A helix-borne phenylalanine, grouped with two tyrosines in an aromatic patch, marks this site on the tail terminator of an unclassified Caudoviricetes phage. The binder is an antibody Fv, numbered sequentially along each chain. All structures and binding effects described here are computed predictions, not measurements.

Target sequence: MVDKHITYSDIERDSLASAFSFVMDYVDEFEAPTIAIVGYRRYSSEDDLADDTGGELMFSVSVSGDVN

Starting Fv: VH: EVQLQQSGPDLVKPGASVKISCKTSGYTSTVYEMHWVKQSHGKSLEWIGGIFPEVGITSYNQKFKDKATMTVDKSSSTGYMELRSLTSEDSAVYYCTRIDPRSKSGDGFAYWGQGTLVTVSS VL: DIQMTQTTSSLSASLGDRVTITCSASQGIGNFLNWYQQKPDGTVKLLIYYASNLASGVPSRFSGSGSGTDYSLTISNLEPEDIATYYCQQDLVTPWTFGGGTKLEIK

Co-folded model of the target and the binder:
């Protein structure tokens, strides 16, 4: 079978637990996965951004590598 | 209402470049990401790539990595895609798309531009 | 790459009919499956995301189902405005890929 490099990803997880749940769904497909979780803030408006109020912590998650 | 307004149609010669713009209005979230999609005449849709500057991600479909360059000007809420070394196979309609930032996971392209027709004359 | 297959390229039905459009993936996609409607004028609209969630502003006569590799879009009670081409798309694994489309015509 031909090995290939693939990436599973979701850019909008609303909690770290949810991001880890995504990882757990796909990590076992890889012998040596790379896992990345990147937190970022999402504001409902430019006014909220300027005031630094109501920012929602979100997570971008990915699992990548060669598949078995 | 969220609207994505793309630049007008382009008729270009082979070997030239074209830069398509996509301006967003009505988008309430500060998250900025944008994807680009190609539809060749009578054919299905192809994902070209996506750009998400807040997390430093620019992802290209390998098929297009030597063809397309995506950029963003956040201050004007405008994304761009440049296509270079144009051939007749690049003649297509090109769409910009954005996700709905209020969704939590498994989100689709909730907002689409009207499409930009690029015609490469032989 | 994950290949998305819509085996029916064209479909005719009568107003009021219930129509099901199918889509299969070359491997499991974990419900990361979206449905889009493209009108004849080229405008594109998200109908369904994450296999079964109805997008904002979409009439309830549209529904999605499926899991693993096999998914479907159902349109109950066909309306004249449903004349369009319907595409499935997976957004789990890059490159994100679309099905070939199913053109729906109303008799």
């Amino acid at each position: 079978m031909v090995d290939k490099h693939i990436t599973y990803s979701d850019i909008e997880r609303d909690s770290l637990a949810s991001a880890f749940s995504f990882v757990m769904d796909y990590v076992d497909e890889f012998e040596a996965p790379t896992i990345a979780i990147v937190g970022y803030r999402r504001y409902s408006s430019e006014d909220d951004l300027a005031d630094d109020t109501g920012g929602e912590l979100m997570f971008s998650v990915s699992v990548s590598g060669d598949v078995n | 209402e969220v609207q994505l307004q793309q630049s007008g149609p382009d008729l270009v010669k082979p070997g030239a470049s074209v830069k398509i713009s996509c301006k967003t209005s009505g988008y309430t979230s500060t998250v900025y990401e944008m994807h680009w999609v190609k539809q060749s005449h009578g054919k299905s849709l192809e994902w070209i790539g996506g750009i998400f500057p807040e997390v430093g991600i620019t992802s290209y479909n390998q098929k297009f990595k030597d063809k397309a360059t995506m950029t963003v000007d956040k201050s004007s809420s405008t994304g761009y895609m440049e296509l270079r070394s144009l051939t007749s196979e690049d003649s297509a309609v090109y769409y910009c798309t954005r996700i709905d930032p209020r969704s939590k996971s498994g989100d689709g392209f909730a907002y689409w531009g009207q499409g930009t027709l690029v015609t490469v004359s032989s | 790459d994950i290949q998305m297959t819509q085996t029916t390229s064209s479909l005719s039905a009568s107003l009021g009919d219930r129509v099901t459009i199918t889509c299969s993936a070359s491997q499991g996609i974990g419900n990361f499956l979206n449905w889009y409607q493209q009108k004849p004028d080229g405008t594109v609209k998200l109908l369904i995301y994450y296999a079964s969630n109805l997008a904002s502003g979409v009439p309830s006569r549209f529904s999605g189902s499926g899991s693993g590799t096999d998914y479907s879009l159902t349109i109950s009670n066909l309306e004249p405005e449903d004349i369009a081409t319907y595409y499935c798309q997976q957004d789990l694994v890059t490159p994100w890929t679309f099905g070939g489309g199913t053109k729906l015509e109303i008799k």

At the start, light-chain L92 rests against the target's aromatic Y8, F22 and Y26, while the heavy chain covers target I11, Y40 and Y43. Each design is made from, and compared with, the best one so far, called the template.

## Design 1

Heavy-chain F52→I, S103→G and S105→R together are predicted to diminish binding. The F52 ring in CDR-H2 lies against target I11 and Y40, whereas the CDR-H3 serines only graze the target. Losing the ring or putting arginine near target R13 could be costly, but the variant cannot be placed reliably.

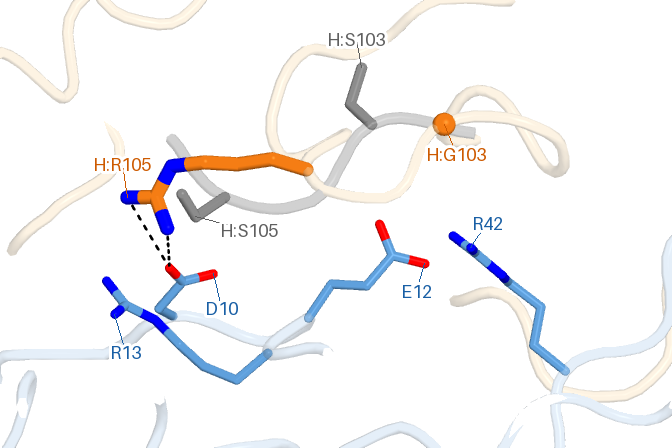
Heavy-chain S103→G and S105→R near target D10, E12, R13 and R42, with old side chains gray, new ones orange and the target blue. Only one of the repeated predictions is pictured each time, with dashes for its possible hydrogen bonds; only those that persist from model to model count as bonds in the text.

## Design 2

With heavy-chain T30→K, I99→L and D107→E, the Fv is predicted to bind more weakly. In the template, T30 hydrogen-bonds to the backbone of target Y43, I99 contacts target I11 and E12, and D107 sits near the like-charged E12. Glutamate keeps that charge, but the new arrangement is uncertain and no edit can be singled out.

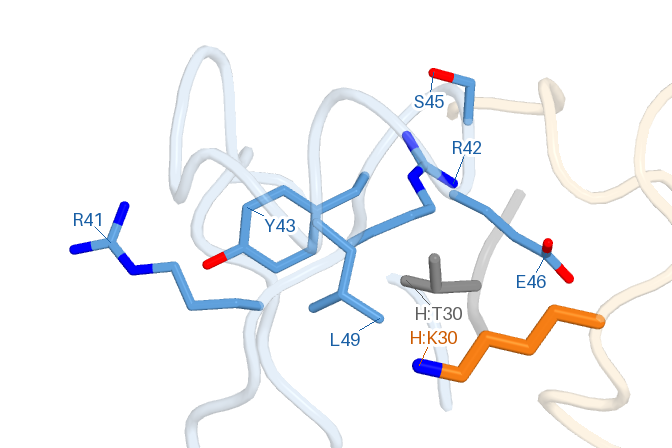
Heavy-chain T30→K laid onto the template's pose, by target R42, Y43 and L49.

## Design 3

Heavy-chain I99→A gives a poorer predicted binder. No trustworthy complex emerges, but alanine is probably too short to replace this CDR-H3 isoleucine against target I11 and E12.

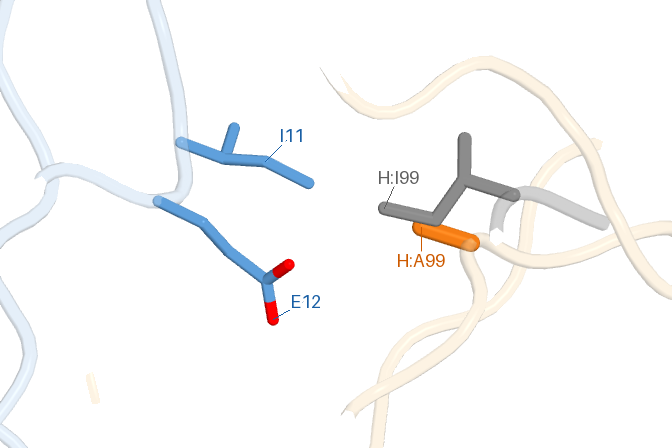
Heavy-chain I99→A beside target I11 and E12.

## Design 4

For heavy-chain T30→D and D100→N with light-chain D91→Y, the predicted effect is negative. Both original aspartates are peripheral, brushing target E12 and S9 respectively. A charge beside target Y43 and L49, or a bulky ring near S9, may fit badly, though the modelled complex is too uncertain to tell.

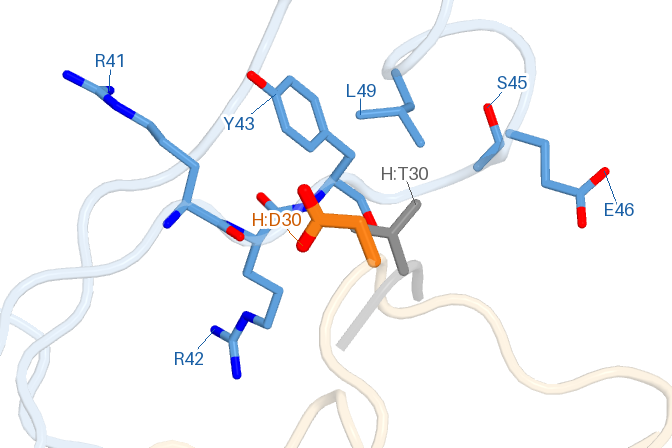
Heavy-chain T30→D laid onto the template's pose, near target Y43, E46 and L49.

## Design 5

Combining heavy-chain G106→S with light-chain F32→Y and D91→V is predicted to weaken binding. Light-chain F32 lies against target D10 and F22, and the other two positions skim target D10 and S9. Without a dependable model of the variant, the three effects cannot be separated.

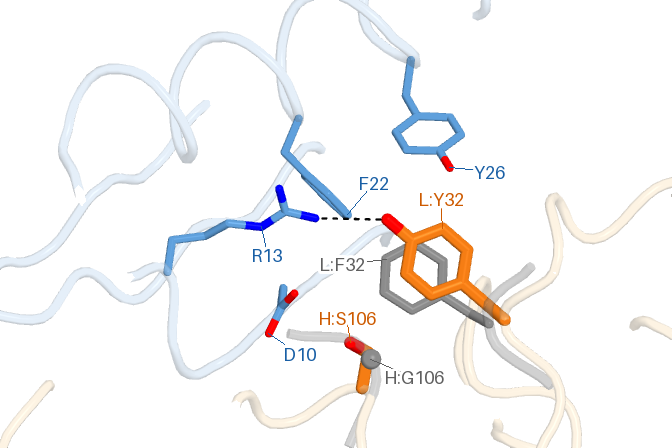
Light-chain F32→Y and heavy-chain G106→S near target D10, R13, F22 and Y26.

## Design 6

Heavy-chain F52→W, I99→V and S105→D make a poorer predicted binder. The first two resize the side chains touching target I11, and the third puts an acid near target D10 and E12. Poor fit and repulsion are both plausible, but the variant's placement is unresolved.

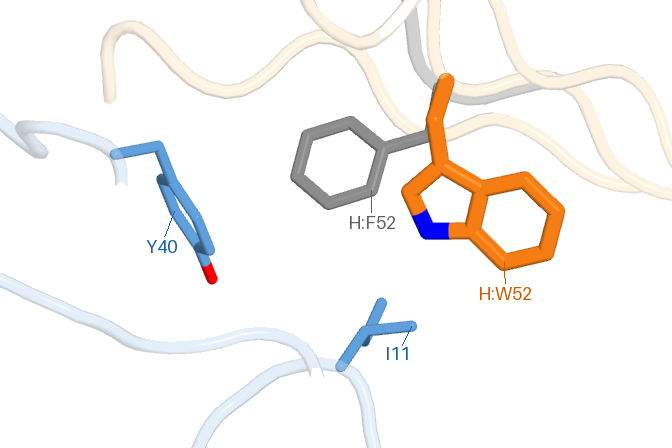
Heavy-chain F52→W laid onto the template's pose, against target I11 and Y40.

## Design 7

Light-chain F32→Y is predicted to boost binding. This CDR-L1 ring keeps its contacts with target D10 and F22 and now hydrogen-bonds to D10 and R13. Tyrosine seems suited to the border between aromatic and charged surfaces. Heavy-chain K104 also gains a salt bridge to target E56.

This becomes the template, and the result suggests that the accompanying edits held design 5 back.

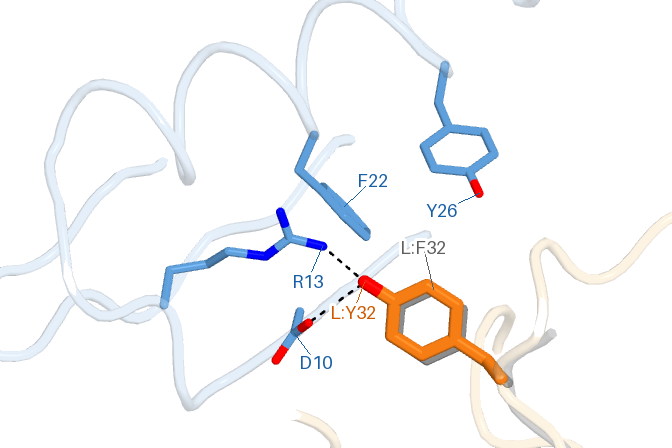
Light-chain F32→Y among target D10, R13, F22 and Y26.

## Design 8

After light-chain Y32→E, the Fv is predicted to bind far more weakly. The model gives no reliable placement, but glutamate removes the ring from target F22 and would probably bring negative charge close to target D10.

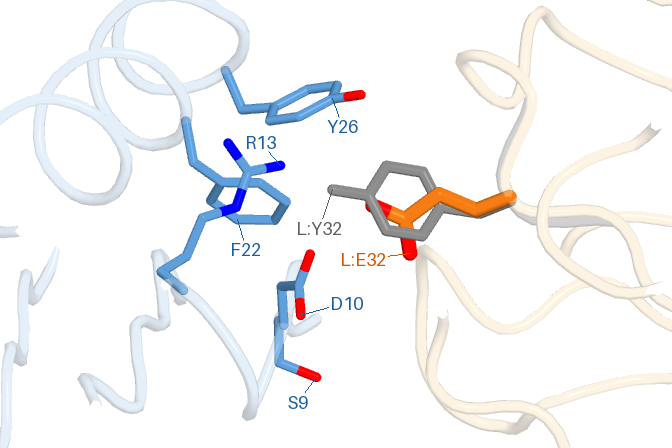
Light-chain Y32→E laid onto the template's pose, near target D10, R13 and F22.

## Design 9

Heavy-chain T30→S with P101→L yields a better predicted binder. The Fv settles differently: S30 gives up the threonine's contacts with target Y43 and L49, and L101 trades a backbone hydrogen bond to target R42 for packing against Y40. Heavy-chain Y27 now reaches target L49 and A50, and heavy-chain R102 hydrogen-bonds to Y43.

These gains apparently outweigh the losses, which include heavy-chain T28's bond to target S45 and heavy-chain F52's contact with I11. Neither edit is tested alone, and both enter the template.

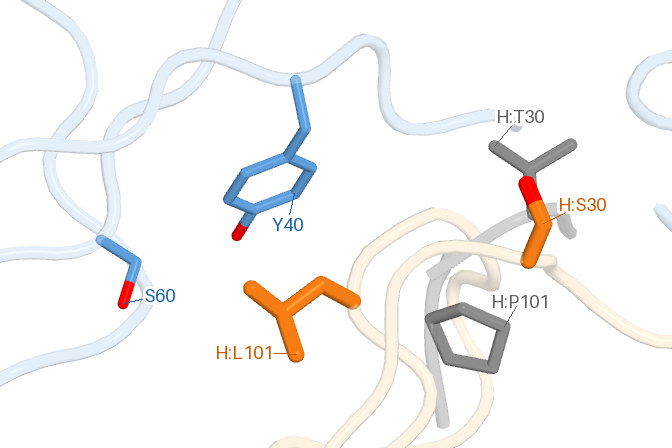
Heavy-chain T30→S and P101→L near target Y40 and S60, with the old binder laid onto the new pose.

## Design 10

Heavy-chain V55→A leaves predicted binding about the same. Valine and alanine both only brush target V38, so this CDR-H2 side chain seems to contribute little here. The template keeps valine.

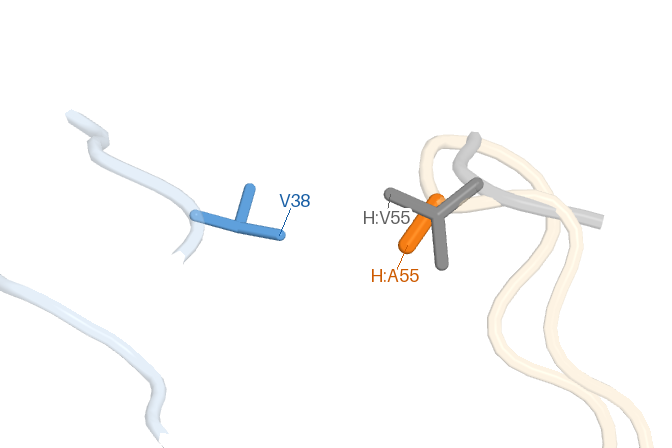
Heavy-chain V55→A beside target V38.

## Design 11

The predicted effect of heavy-chain E54→N is negative. Neither side chain holds a lasting contact with the target, yet heavy-chain Y27 loses target A50 and heavy-chain R102 loses a hydrogen bond to target Y43. The effect appears indirect.

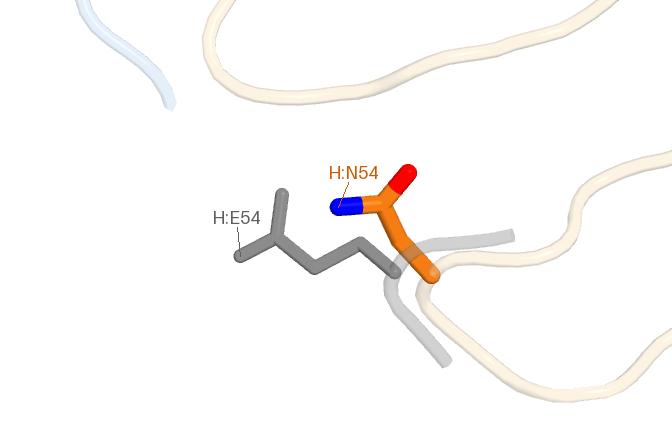
Heavy-chain E54→N, with no target residue close enough to draw.

## Design 12

Heavy-chain Y27→D and R102→K with light-chain L92→V are predicted to diminish binding sharply. In the template, Y27 covers target L49 and A50, and L92 fills the aromatic patch. R102 hydrogen-bonds to target R41 and Y43 and forms a salt bridge with D52.

Lysine keeps the charge but offers fewer hydrogen bonds, and the other edits remove nonpolar surface. Any could be responsible, and the new binding mode is uncertain.

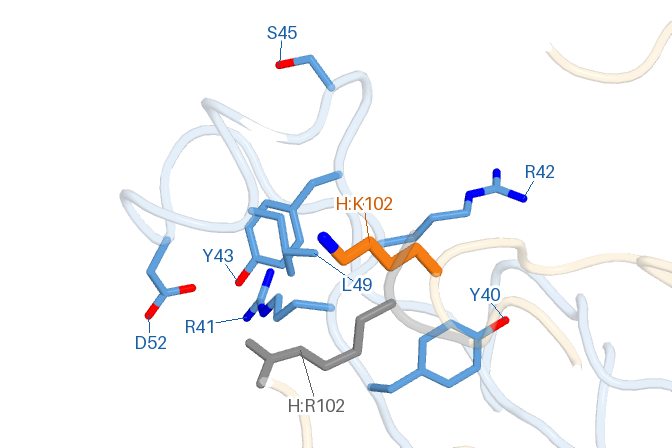
Heavy-chain R102→K laid onto the template's pose, near target R41, Y43 and D52.

## Design 13

Reverting with light-chain Y32→F gives a much poorer predicted binder. The ring still meets target D10 and F22, but the hydrogen bonds to D10 and R13 disappear. The Fv moves, pulling heavy-chain Y27 off target L49 and A50 and breaking a bond between heavy-chain R102 and target Y43. The hydroxyl may help position the whole interface.

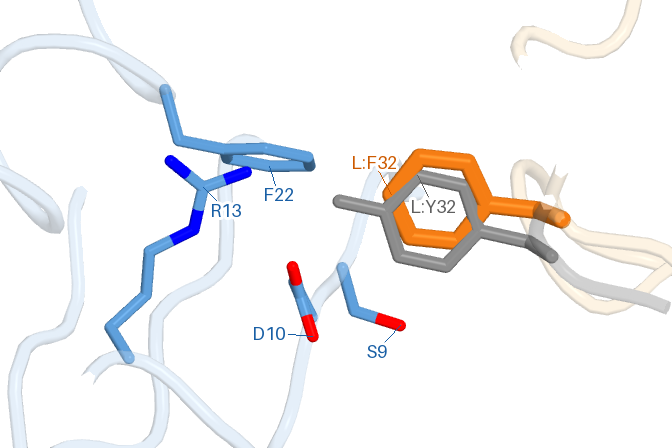
Light-chain Y32→F near target S9, D10, R13 and F22.

## Design 14

With heavy-chain S29→H, the Fv is predicted to bind much more weakly. The CDR-H1 serine grazes target L49, whereas histidine lies against target R42 in an altered pose. Heavy-chain F52 regains target I11, but heavy-chain Y27 leaves L49 and A50, and heavy-chain L101 exchanges Y40 for a backbone bond to R42. The larger side chain probably disfavors the template's arrangement.

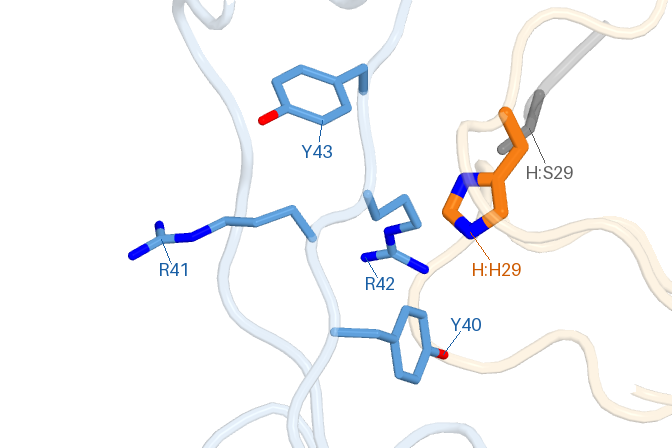
Heavy-chain S29→H near target Y40, R41, R42 and Y43, with the old binder laid onto the new pose.

## Design 15

Heavy-chain S59→A has a strongly negative predicted effect. Neither residue engages the target, so local contacts do not explain it. The Fv repositions, bringing heavy-chain T28 to target E46 and heavy-chain S30 to R41 and Y43. As in design 14, heavy-chain Y27 and L101 lose their packing.

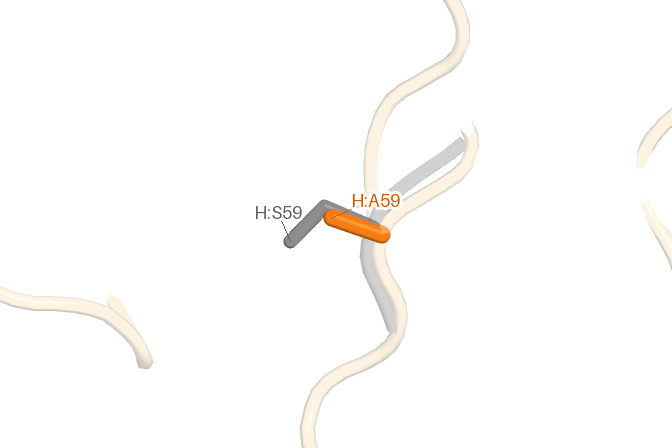
Heavy-chain S59→A, with the old binder laid onto the new pose and no target residue close enough to draw.

## Design 16

Light-chain Y32→E, now on the template from design 9, is predicted to diminish binding greatly. Again the complex is poorly defined. Glutamate presumably cannot replace a residue that both covers target F22 and hydrogen-bonds to D10 and R13.

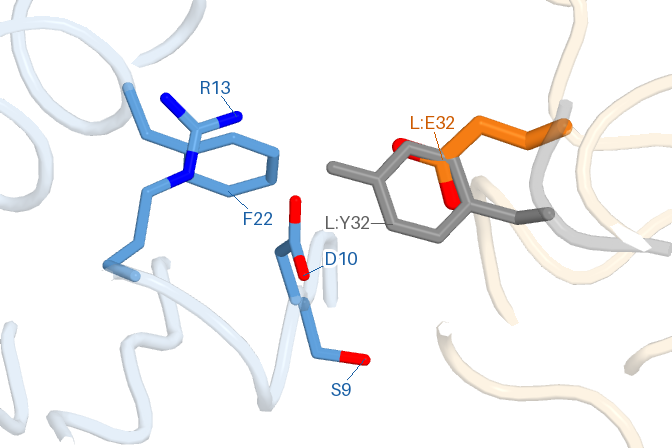
Light-chain Y32→E near target S9, D10, R13 and F22.

## Design 17

Heavy-chain T28→A and Y111→F with light-chain L92→M produce a far poorer predicted binder. Of the three, only L92 steadily contacts the target, at Y8, S9, F22 and Y26. Flexible methionine may fill that patch less well, but the edit is not isolated and the variant has no credible placement.

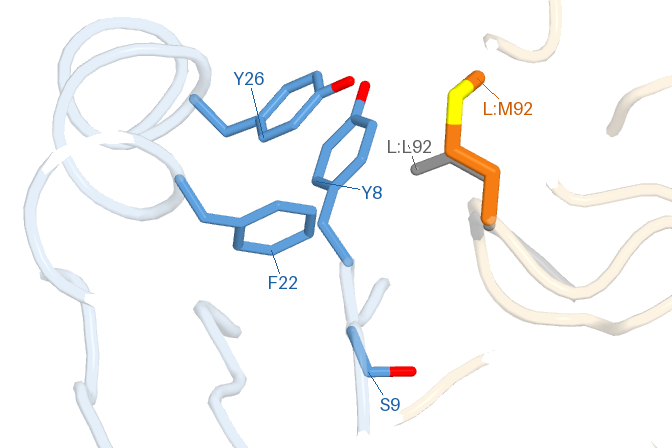
Light-chain L92→M laid onto the template's pose, against target Y8, S9, F22 and Y26.

## Design 18

With heavy-chain E33→Q, E54→N and A110→I, the Fv is predicted to bind more tightly. E33 just reaches target I11, and none of the new residues makes a persistent contact, so direct contacts do not explain the gain. Removing two acids may suit an acidic target, but E54→N alone was unfavorable, so charge is not a sufficient explanation. All three edits are kept.

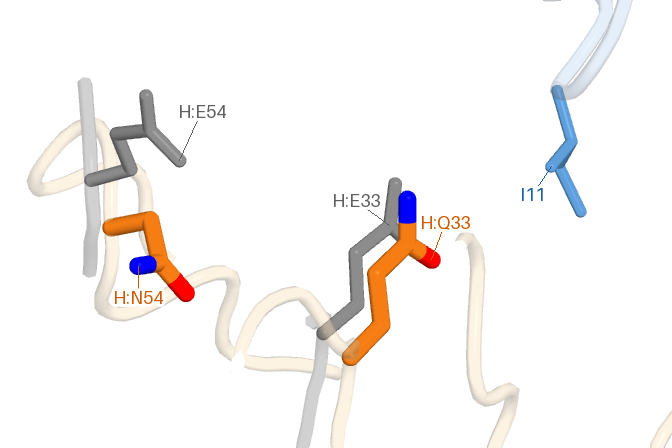
Heavy-chain E33→Q and E54→N, with target I11.

## The resulting Fv

Design 18 is the best overall, a far better predicted binder than the start, with a confidently modelled interface. It carries light-chain F32→Y and heavy-chain T30→S, E33→Q, E54→N, P101→L and A110→I.

Final Fv: VH: EVQLQQSGPDLVKPGASVKISCKTSGYTSSVYQMHWVKQSHGKSLEWIGGIFPNVGITSYNQKFKDKATMTVDKSSSTGYMELRSLTSEDSAVYYCTRIDLRSKSGDGFIYWGQGTLVTVSS VL: DIQMTQTTSSLSASLGDRVTITCSASQGIGNYLNWYQQKPDGTVKLLIYYASNLASGVPSRFSGSGSGTDYSLTISNLEPEDIATYYCQQDLVTPWTFGGGTKLEIK

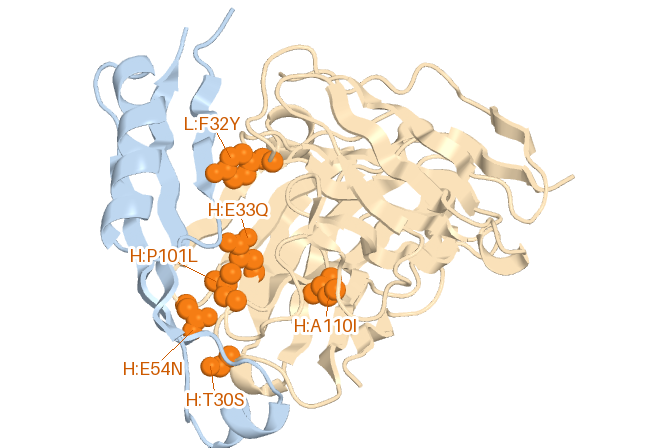
The final complex, with the target pale blue, the binder pale orange and side chains that differ from the start as orange spheres.

## What the target wants

The predictions most clearly favor tyrosine at light-chain 32, with its ring against target F22 and hydrogen bonds to D10 and R13. Nearby, the favored designs keep light-chain L92 in the aromatic patch, while the backbones of light-chain L92 and T94 pair with the target strand at S9 and T7.

On the heavy chain, the favored arrangement has sizeable nonpolar side chains at I99 and L101 over target I11 and Y40, and the Y27 ring against target L49 and A50. Heavy-chain R102 links target R41, Y43 and D52. Support for heavy-chain Y27, L101 and R102 and light-chain L92 comes from contacts and combined edits only.

The predictions disfavor an acid or a missing hydroxyl at light-chain 32, alanine at heavy-chain 99 and histidine at heavy-chain 29. Heavy-chain 55 tolerates alanine but heavy-chain 59 does not, so even positions away from the target need checking for their effect on the pose.